The binder covers a mostly helical surface on a Rap1a immunity protein domain-containing protein from an unclassified Sphingomonas. A hydrophobic patch lies beside a charged helix face and a short stretch of exposed backbone.

Target sequence: MSVGTFLTRADALKAQGIGAMLSPEFAALRDEAKAATRQLRAEDEARRAAGKRPIACVPEGSSVGIMKMLDGLNALSPAEKKQPLKDGYARVLAKRYPCG

Starting antibody Fv: VH: EVQLLESGGGLVQPGGSLRLSCAASGFLIRTFDMAWVRQAPGKGLEWVSLLSEDADLIYYADSVKGRFTISRDNSKNTLFLQMNRLRVEDTAVYFCVRLTVTPTTLKILWGRGTLVTVSS VL: DIQMTQSPSTLSASVGDRVTMTCRASQTVGTKLAWYQQKPGKAPKLLIYQASTLQSGIPSRFSGSGSGTEFTLTISSLQPDDVATYYCQQHYKGTTFGLGTKVEIK

The predicted pose of the binder on its target:
């Protein structure tokens, strides 16, 4: 899904408070975000193996909280919000965990 | 082995305070959504407060908002519930829980519970 | 919130009896329903999730059925160890527990 679609669904759930946190729909959105994070980590492993600069330098055991991730995604440009969720996550993580 | 052990319950007068602790073993609390659930004597189960794994999402039941504070100490692998301005209706067994939330299921790992009695 | 109504509130039966109890939701919860067993002084124990899937380690005499708004927990042959209060819990929109069905031996 796009960043924009993800944000629309996440914002609607966030407005529901505790119902959102315990809902299957919120769990599905969290799974989408985790999948995007795993895809970024796999791409950075391939980049390092090819001698390329990684997109982000996330420390082991570290992650961006879902609320801070939503804030980062909401701050993206309209053009960036049309991109796949993976790419939006990559931009947020690159800003949060720069490689140098 | 995976378990949750609550402590800090007891008898307290209305208006008093208690701090509940929940020591986790066999897993890291920072990697799970955690919550407190209470059960008044002879009554059903009530969600009291939840803390997301990343600590960015916090919930309180309307009946405890402004009086209770959930927190954790990741270095001690311990969840807390600070309960202030206690009322008689807060009398219950308080369970610490670990949540596994999927698109199809909500699985709950329960602690043993700690009794809080609010009485004059 | 989705309200969960359990019936009966108390159920008495003999060892070996087939026991059924029901859980009704105020609106559809699909199949997103769990059953818990709670004995006095103990925490609730998961029996069934997703309406009909038996949790690992739970005896096969327990079964669940239903979808939407009506759900049934069945004990095919009641044992003394099954004396407890049984709660349903929905996971469709947030979560709520029913008030329980207390099962007793005659």
């Amino acid at each position: 899904m796009s960043v924009g679609t993800f944000l629309t669904r996440a914002d609607a759930l966030k407005a529901q408070g505790i119902g959102a946190m315990l809902s299957p729909e919120f769990a599905a959105l969290r799974d989408e975000a985790k999948a995007a994070t795993r895809q970024l980590r796999a791409e950075d492993e391939a980049r390092r193996a090819a001698g390329k600069r990684p997109i982000a330098c996330v420390p082991e055991g570290s992650s961006v909280g879902i609320m801070k991730m939503l804030d980062g995604l909401n701050a993206l440009s309209p053009a960036e919000k049309k991109q796949p969720l993976k790419d939006g996550y990559a931009r947020v993580l690159a800003k949060r965990y720069p490689c140098g | 082995e995976v378990q949750l052990l609550e402590s800090g319950g007891g008898l307290v007068q209305p208006g008093g305070s208690l701090r509940l602790s929940c020591a986790a073993s066999g897993f890291l609390i920072r990697t799970f959504d955690m919550a407190w659930v209470r059960q008044a004597p002879g009554k059903g189960l009530e969600w009291v407060s939840l803390l997301s794994e990343d600590a960015d999402l916090i919930y309180y039941a309307d009946s405890v908002k402004g009086r209770f504070t959930i927190s954790r100490d990741n270095s001690k692998n311990t969840l807390f519930l600070q309960m202030n301005r206690l009322r008689v209706e807060d009398t219950a067994v308080y369970f610490c829980v670990r949540l596994t939330v999927t698109p199809t299921t909500l699985k709950i790992l329960w602690g043993r519970g700690t009794l809080v009695t609010v009485s004059s | 919130d989705i309200q969960m109504t359990q019936s009966p509130s108390t159920l008495s039966a003999s060892v070996g009896d087939r026991v059924t109890m029901t859980c009704r939701a105020s609106q559809t919860v699909g199949t997103k329903l769990a059953w818990y067993q709670q004995k006095p002084g103990k925490a609730p124990k998961l029996l069934i999730y997703q309406a009909s899937t038996l949790q690992s380690g739970i005896p096969s005499r327990f079964s669940g059925s239903g979808s939407g708004t009506e759900f049934t927990l069945t004990i095919s042959s009641l044992q003394p160890d099954d004396v407890a209060t049984y709660y349903c819990q929905q996971h469709y929109k947030g979560t709520t527990f029913g008030l329980g069905t207390k099962v007793e031996i005659k």

Every structure and change in binding here is computed, not measured. Binder residues carry HC (heavy chain) or LC (light chain), and unprefixed residues are the target's. Numbering runs sequentially along each chain. Each candidate is built from, and compared with, the best design so far, called the incumbent.

Together, HC p.Leu57Ile, HC p.Val101Met, LC p.Lys32Tyr and LC p.Tyr92Ala have a neutral influence on predicted binding. In CDR-H2, HC Ile57 keeps leucine's contacts with Met21 and Phe26 and adds Met67. HC Met101 still rests on Leu22, and LC Tyr32 on Pro24. Lost contacts elsewhere, including HC Asp54's hydrogen bond to Ile66, may offset any gain. The starting design stays.

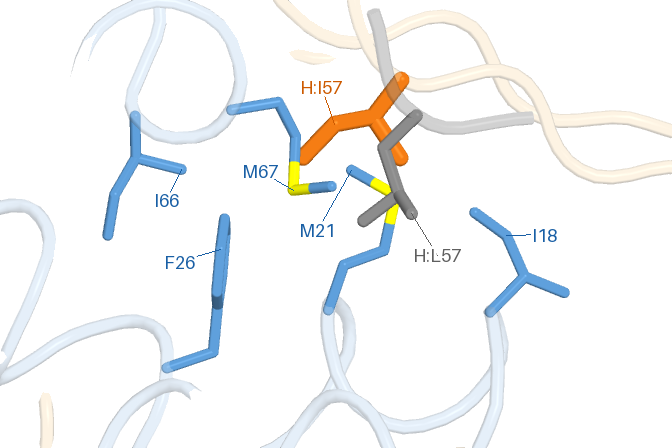
HC p.Leu57Ile near target Met21, Phe26 and Met67, with the old side chain gray, the new one orange and target residues blue. The close-ups each come from a single predicted structure, whose polar contacts are dashed; the text follows the consensus of the predictions, so the two can differ.

Swap in HC p.Leu57Val and HC p.Leu99Gly, and the predicted result is a weaker binder. No reliable pose emerges. Both replacements remove hydrophobic bulk, one against Met21 and Phe26, the other in CDR-H3 at the edge of Leu22, so underpacking is a plausible cause.

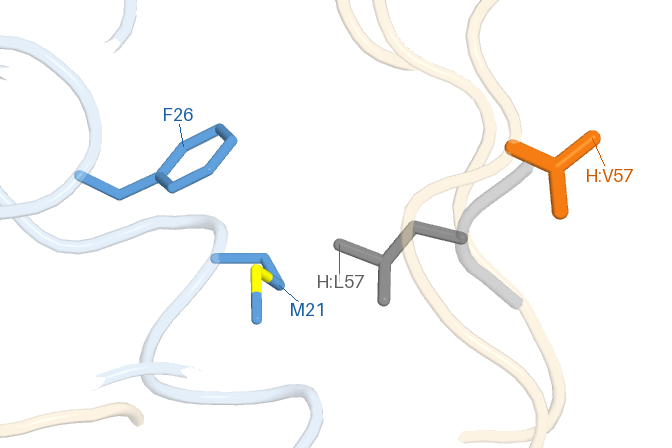
HC p.Leu57Val beside target Met21 and Phe26.

The combination of HC p.Asp56Gln, HC p.Leu106Phe, LC p.Gly94Trp and LC p.Thr95Met is predicted to be affinity-reducing. Its placement is uncertain. In the incumbent, HC Asp56 in CDR-H2 hydrogen-bonds to the Lys68 backbone, and LC Gly94 in CDR-L3 bonds backbone to backbone with Gly19. Larger side chains could disturb either close approach.

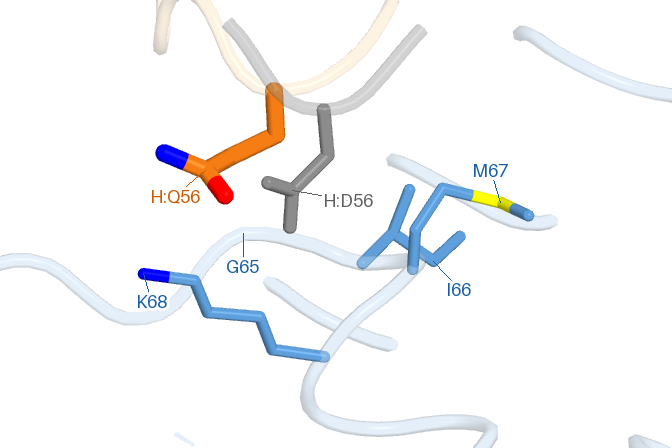
HC p.Asp56Gln beside target Gly65 through Lys68.

With HC p.Asp54Gly, HC p.Tyr59Trp, LC p.Tyr92Phe and LC p.Thr95His, the modelled bond with the target is weaker than the incumbent's. The complex is not confidently resolved. Glycine removes the side chain that lay on Gly65, while new rings may crowd the places where HC Tyr59 met Ile18 and LC Thr95 met Leu22.

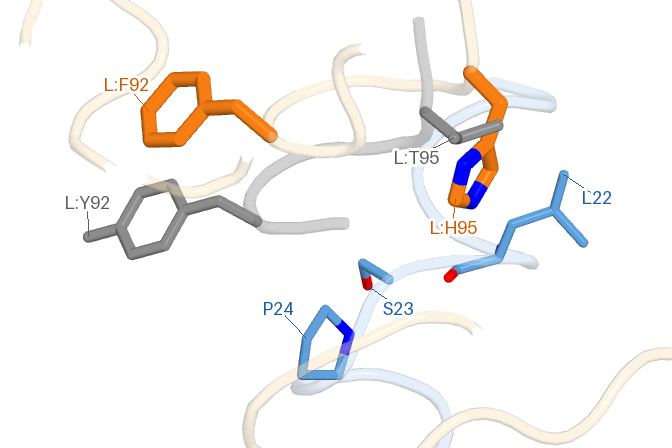
LC p.Thr95His and LC p.Tyr92Phe near target Leu22, Ser23 and Pro24.

For the candidate carrying HC p.Leu51Ile, HC p.Leu57Tyr, HC p.Pro103Val and LC p.His91Val, predicted binding strength shrinks. Without a dependable pose, the cause is open. Valine cannot reproduce the side-chain hydrogen bonding of LC His91, which bonded to the Leu22 backbone, and removing proline may loosen CDR-H3 over Ala27 and Ala28.

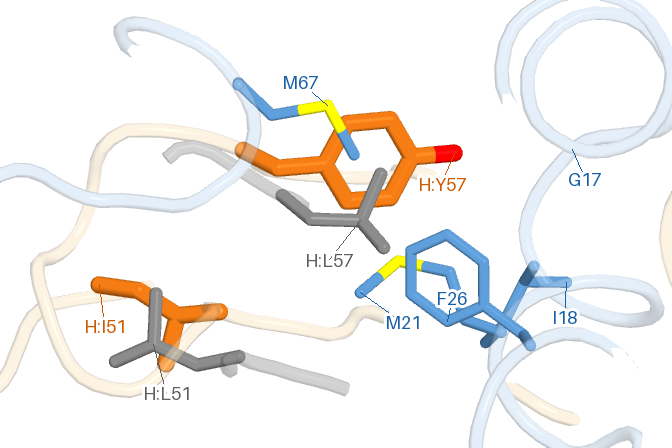
HC p.Leu57Tyr and HC p.Leu51Ile, shown with target Ile18, Met21, Phe26 and Met67.

In simulations, the candidate with HC p.Leu50Arg and HC p.Tyr59Phe binds far less favorably than the incumbent. It finds no convincing orientation. HC Leu50 in CDR-H2 nestled among Ile18, Met21 and Leu22, where burying arginine's charge would probably be costly. The neighboring tyrosine also loses its hydroxyl.

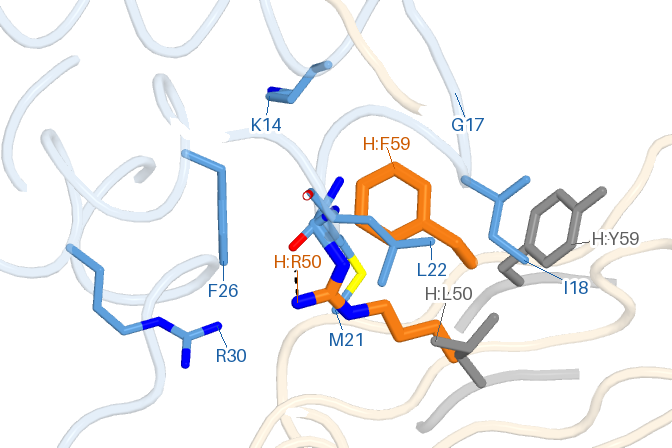
HC p.Leu50Arg and HC p.Tyr59Phe near target Ile18, Met21 and Leu22.

The replacements HC p.Asp33Glu, HC p.Leu57Ile and LC p.Tyr92Leu leave predicted binding about level. The pose, however, is different. HC residue 33 in CDR-H1 trades its salt bridge with Arg30 for hydrogen bonds to the Ile66 and Met67 backbone, and HC Ile57 moves onto Met67, Lys68 and Asp71. Similar outcomes can thus hide different interfaces. The incumbent is unchanged.

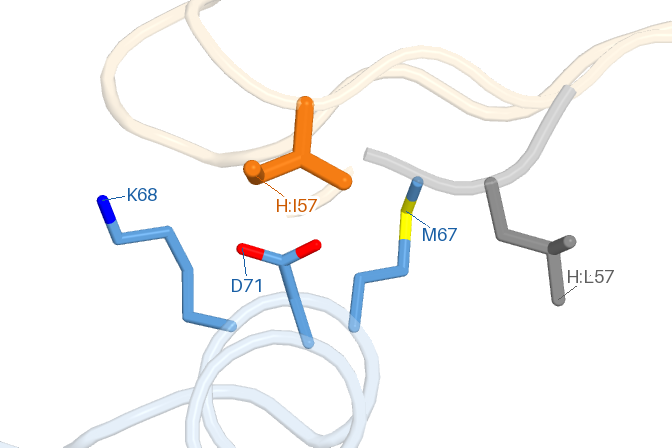
HC p.Leu57Ile near target Met67, Lys68 and Asp71, with the old binder laid onto the new pose.

Introduce HC p.Ser52Thr, HC p.Asp56Leu, LC p.Gly94Asp and HC p.Leu106Gln, and the design is expected to bind more weakly. Its docking is unsettled. Leucine lacks the carboxylate that HC Asp56 offers the target backbone, aspartate may crowd the approach to Gly19, and glutamine puts a polar group near Leu22.

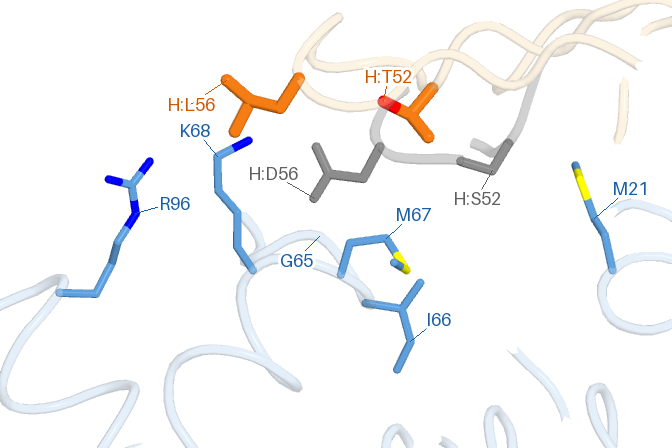
HC p.Asp56Leu and HC p.Ser52Thr near target Met21 and Gly65 through Lys68, with the candidate laid onto the earlier pose.

The pair HC p.Val101Asn and LC p.Lys32Tyr is predicted to be affinity-enhancing. In CDR-H3, asparagine keeps valine's contact with Leu22 and adds hydrogen bonds to the Met21 and Ser23 backbone. In CDR-L1, tyrosine lies on Pro24 as lysine did. HC Leu106 also settles onto Leu22. The new hydrogen bonds are an attractive explanation, although asparagine is not tested alone. Both replacements pass into a new incumbent.

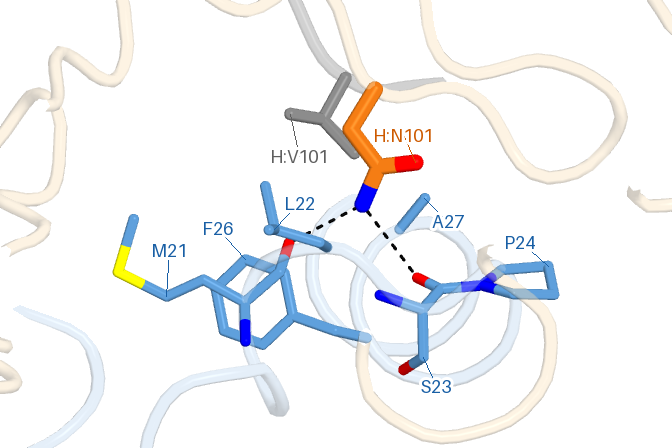
HC p.Val101Asn beside target Met21, Leu22 and Ser23.

With HC p.Asp56Met, HC p.Tyr59Gly and LC p.Thr95Ile, the computed bond is far weaker than the incumbent's. Methionine still touches Gly65 and Met67 but loses aspartate's hydrogen bonds to the Met67 and Lys68 backbone. Glycine gives up most of tyrosine's packing around Ile18 and Met21. LC Ile95 retains Leu22, so the HC changes look the likelier causes.

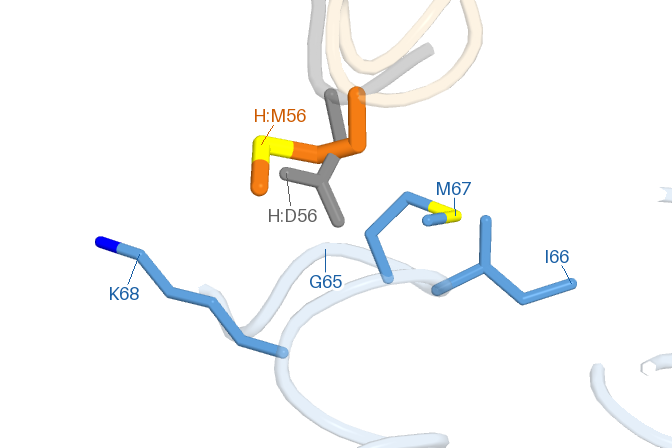
HC p.Asp56Met beside target Gly65 through Lys68.

For HC p.Thr31Asp, HC p.Glu53Tyr and LC p.Tyr92Ala together, predicted binding strength grows. In CDR-H2, HC residue 53 gives up salt bridges with Arg30 and Lys34 and instead packs against both, as an aromatic ring can along long basic side chains. HC Asp31 makes no lasting contact. LC Ala92 only grazes Ala15 and Gln16, but its smaller size may help LC Tyr32, which now contacts Gln16 and hydrogen-bonds to Glu25. All three replacements enter the incumbent.

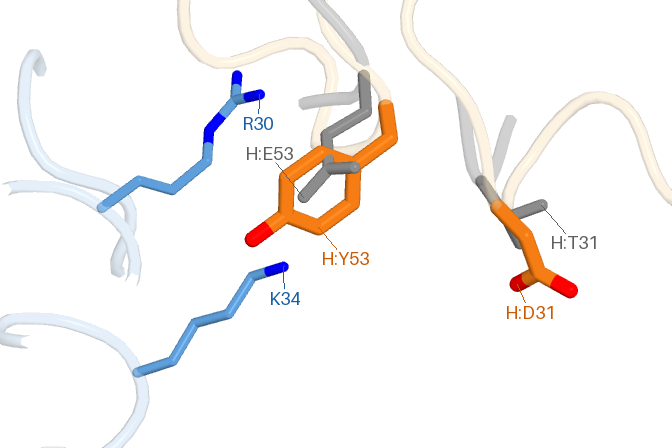
HC p.Glu53Tyr and HC p.Thr31Asp, shown with target Arg30 and Lys34.

In the model, the candidate with HC p.Asp56Ser, HC p.Asn101Tyr and LC p.Tyr32Ile binds far less favorably. No trustworthy complex forms. Each replacement alters a hydrogen-bonding residue: HC Asp56 engaged Ser63 and the backbone from Ile66 to Lys68, HC Asn101 the Met21 and Ser23 backbone, and LC Tyr32 the target's Glu25.

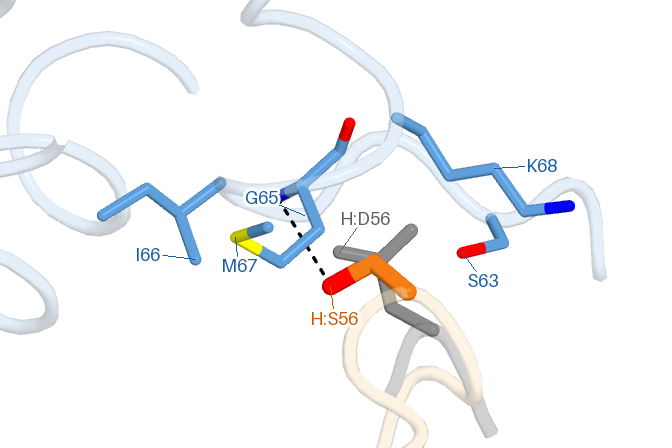
HC p.Asp56Ser near target Ser63 and Gly65 through Lys68.

Combining HC p.Ser52Ile, LC p.Tyr32Asp and LC p.Ala92Gly strongly disfavors predicted binding. LC Asp32 loses tyrosine's contacts with Gln16 and Glu25, perhaps repelled by the latter. HC Ile52 presses on Arg30 and Lys34, and the pose shifts. New salt bridges to Lys34 and Arg38 apparently cannot compensate, and HC Asp56 loses its bond to Ile66.

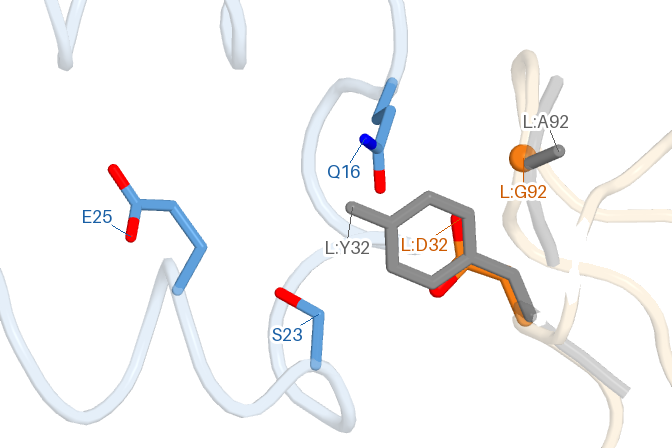
LC p.Tyr32Asp and LC p.Ala92Gly near target Gln16, Ser23 and Glu25.

Swap in HC p.Tyr53Arg, HC p.Tyr59Phe, LC p.Ala92Pro and LC p.Gly94Ile, and the predicted binder is much weaker. Arginine replaces tyrosine's packing with a positive charge close to Arg30, a likely repulsion. LC Ile94 loses the backbone hydrogen bond that glycine now makes with Gln16, and LC Tyr32 lets go of Glu25. HC Phe59 still reaches Ile18.

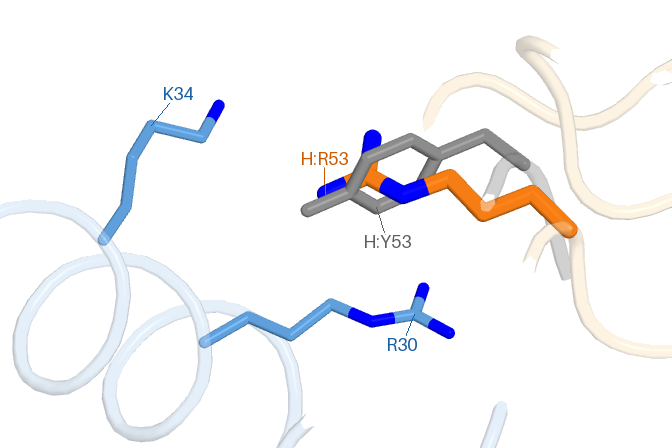
HC p.Tyr53Arg beside target Arg30 and Lys34.

The set HC p.Leu50His, HC p.Asp54Leu and HC p.Tyr59Phe is computed to be strongly affinity-reducing. Histidine keeps Met21 but loses Ile18, suggesting again that this hydrophobic site dislikes polarity. HC Leu54 gains Ile66 and HC Phe59 spreads onto Gly17 and Met21, yet LC Tyr32 loses Gln16 and Glu25. Added local packing need not mean a better interface.

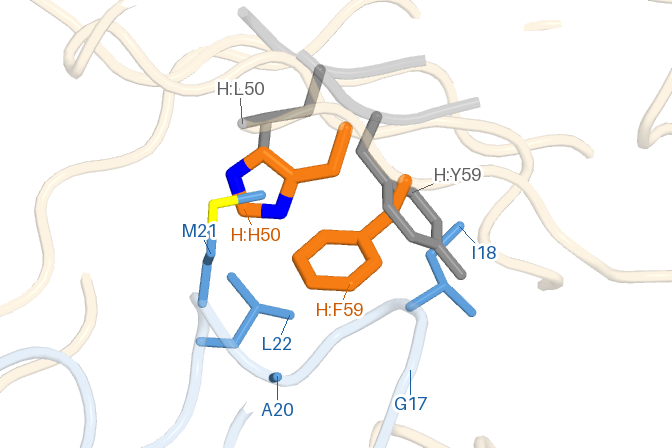
HC p.Tyr59Phe and HC p.Leu50His near target Gly17, Ile18 and Met21.

With HC p.Asp33Tyr, HC p.Asp56Gly, HC p.Thr102Ile and LC p.Gly94Lys, the expected bond is far weaker than the incumbent's. The binder cannot be placed with confidence. Gone are the carboxylates that paired with Arg30 and held the backbone from Ile66 to Lys68, and lysine may obstruct the close approach to Gln16.

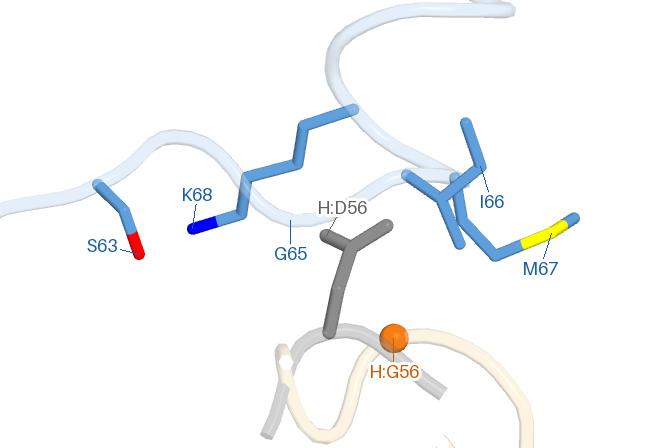
HC p.Asp56Gly near target Ser63 and Gly65 through Lys68.

For HC p.Phe32Tyr, HC p.Leu57Ile, HC p.Leu99Ile and LC p.Thr95Val, modelled binding strength grows. HC Leu57 had come to rest on Met67 alone, whereas isoleucine also reaches Met21 and Phe26. LC Val95 exchanges threonine's hydroxyl for a methyl and sits more firmly on Ile18. HC Ile99 keeps Leu22, and HC Tyr32 has no stable target contact. Better hydrophobic fit is the probable reason, though HC p.Leu57Ile also appeared in neutral candidates. All four replacements are kept.

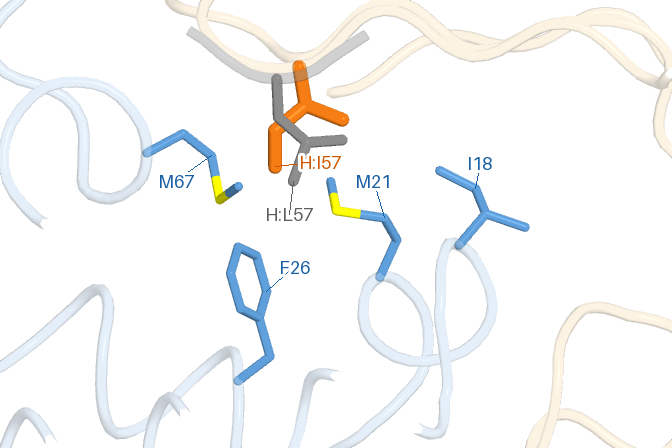
HC p.Leu57Ile near target Ile18, Met21, Phe26 and Met67.

This incumbent is the best design overall, with a confidently modelled interface and predicted binding far better than the start's. It carries HC Asp31, Tyr32, Tyr53, Ile57, Ile99 and Asn101, together with LC Tyr32, Ala92 and Val95.

Final sequence: VH: EVQLLESGGGLVQPGGSLRLSCAASGFLIRDYDMAWVRQAPGKGLEWVSLLSYDADIIYYADSVKGRFTISRDNSKNTLFLQMNRLRVEDTAVYFCVRITNTPTTLKILWGRGTLVTVSS VL: DIQMTQSPSTLSASVGDRVTMTCRASQTVGTYLAWYQQKPGKAPKLLIYQASTLQSGIPSRFSGSGSGTEFTLTISSLQPDDVATYYCQQHAKGVTFGLGTKVEIK

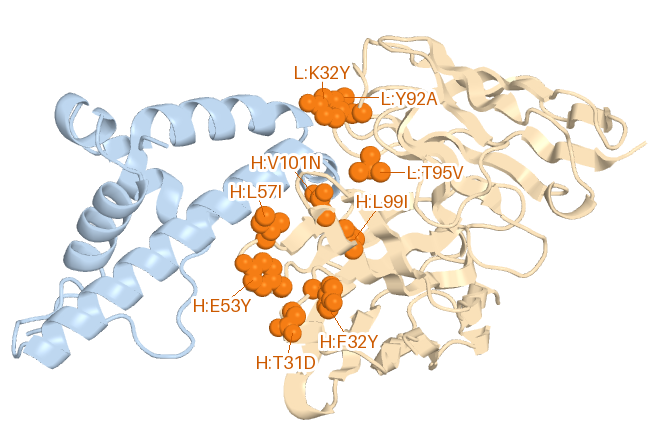
The whole final complex, with the target pale blue, the binder pale orange and side chains that differ from the start as orange spheres.

Because replacements always come in groups, preferences at single positions are inferences. The predictions favor covering Ile18, Met21, Leu22 and Phe26 with medium-sized aliphatic side chains, namely HC Leu50, Ile57, Ile99 and Leu106 and LC Val95, flanked by aromatic HC Trp47 and Tyr59. Around that core they favor well-placed polar groups: HC Asp56 for the backbone from Ile66 to Lys68, HC Asn101 for the Met21 and Ser23 backbone, LC His91 near Gly19 and Ser23, and LC Tyr32 for Gln16 and Glu25. On the charged helix, HC Asp33 pairs with Arg30, HC Tyr53 lies against Arg30 and Lys34, and HC Pro103 covers Ala27 and Ala28.

The predictions argue against polar or charged residues at HC position 50, positive charge facing Arg30 and negative charge facing Glu25. Every candidate that replaces HC Asp56, HC Tyr59 or LC Gly94 fares worse in the model, so the favored binder keeps that carboxylate, that ring and a glycine small enough to let the two backbones meet.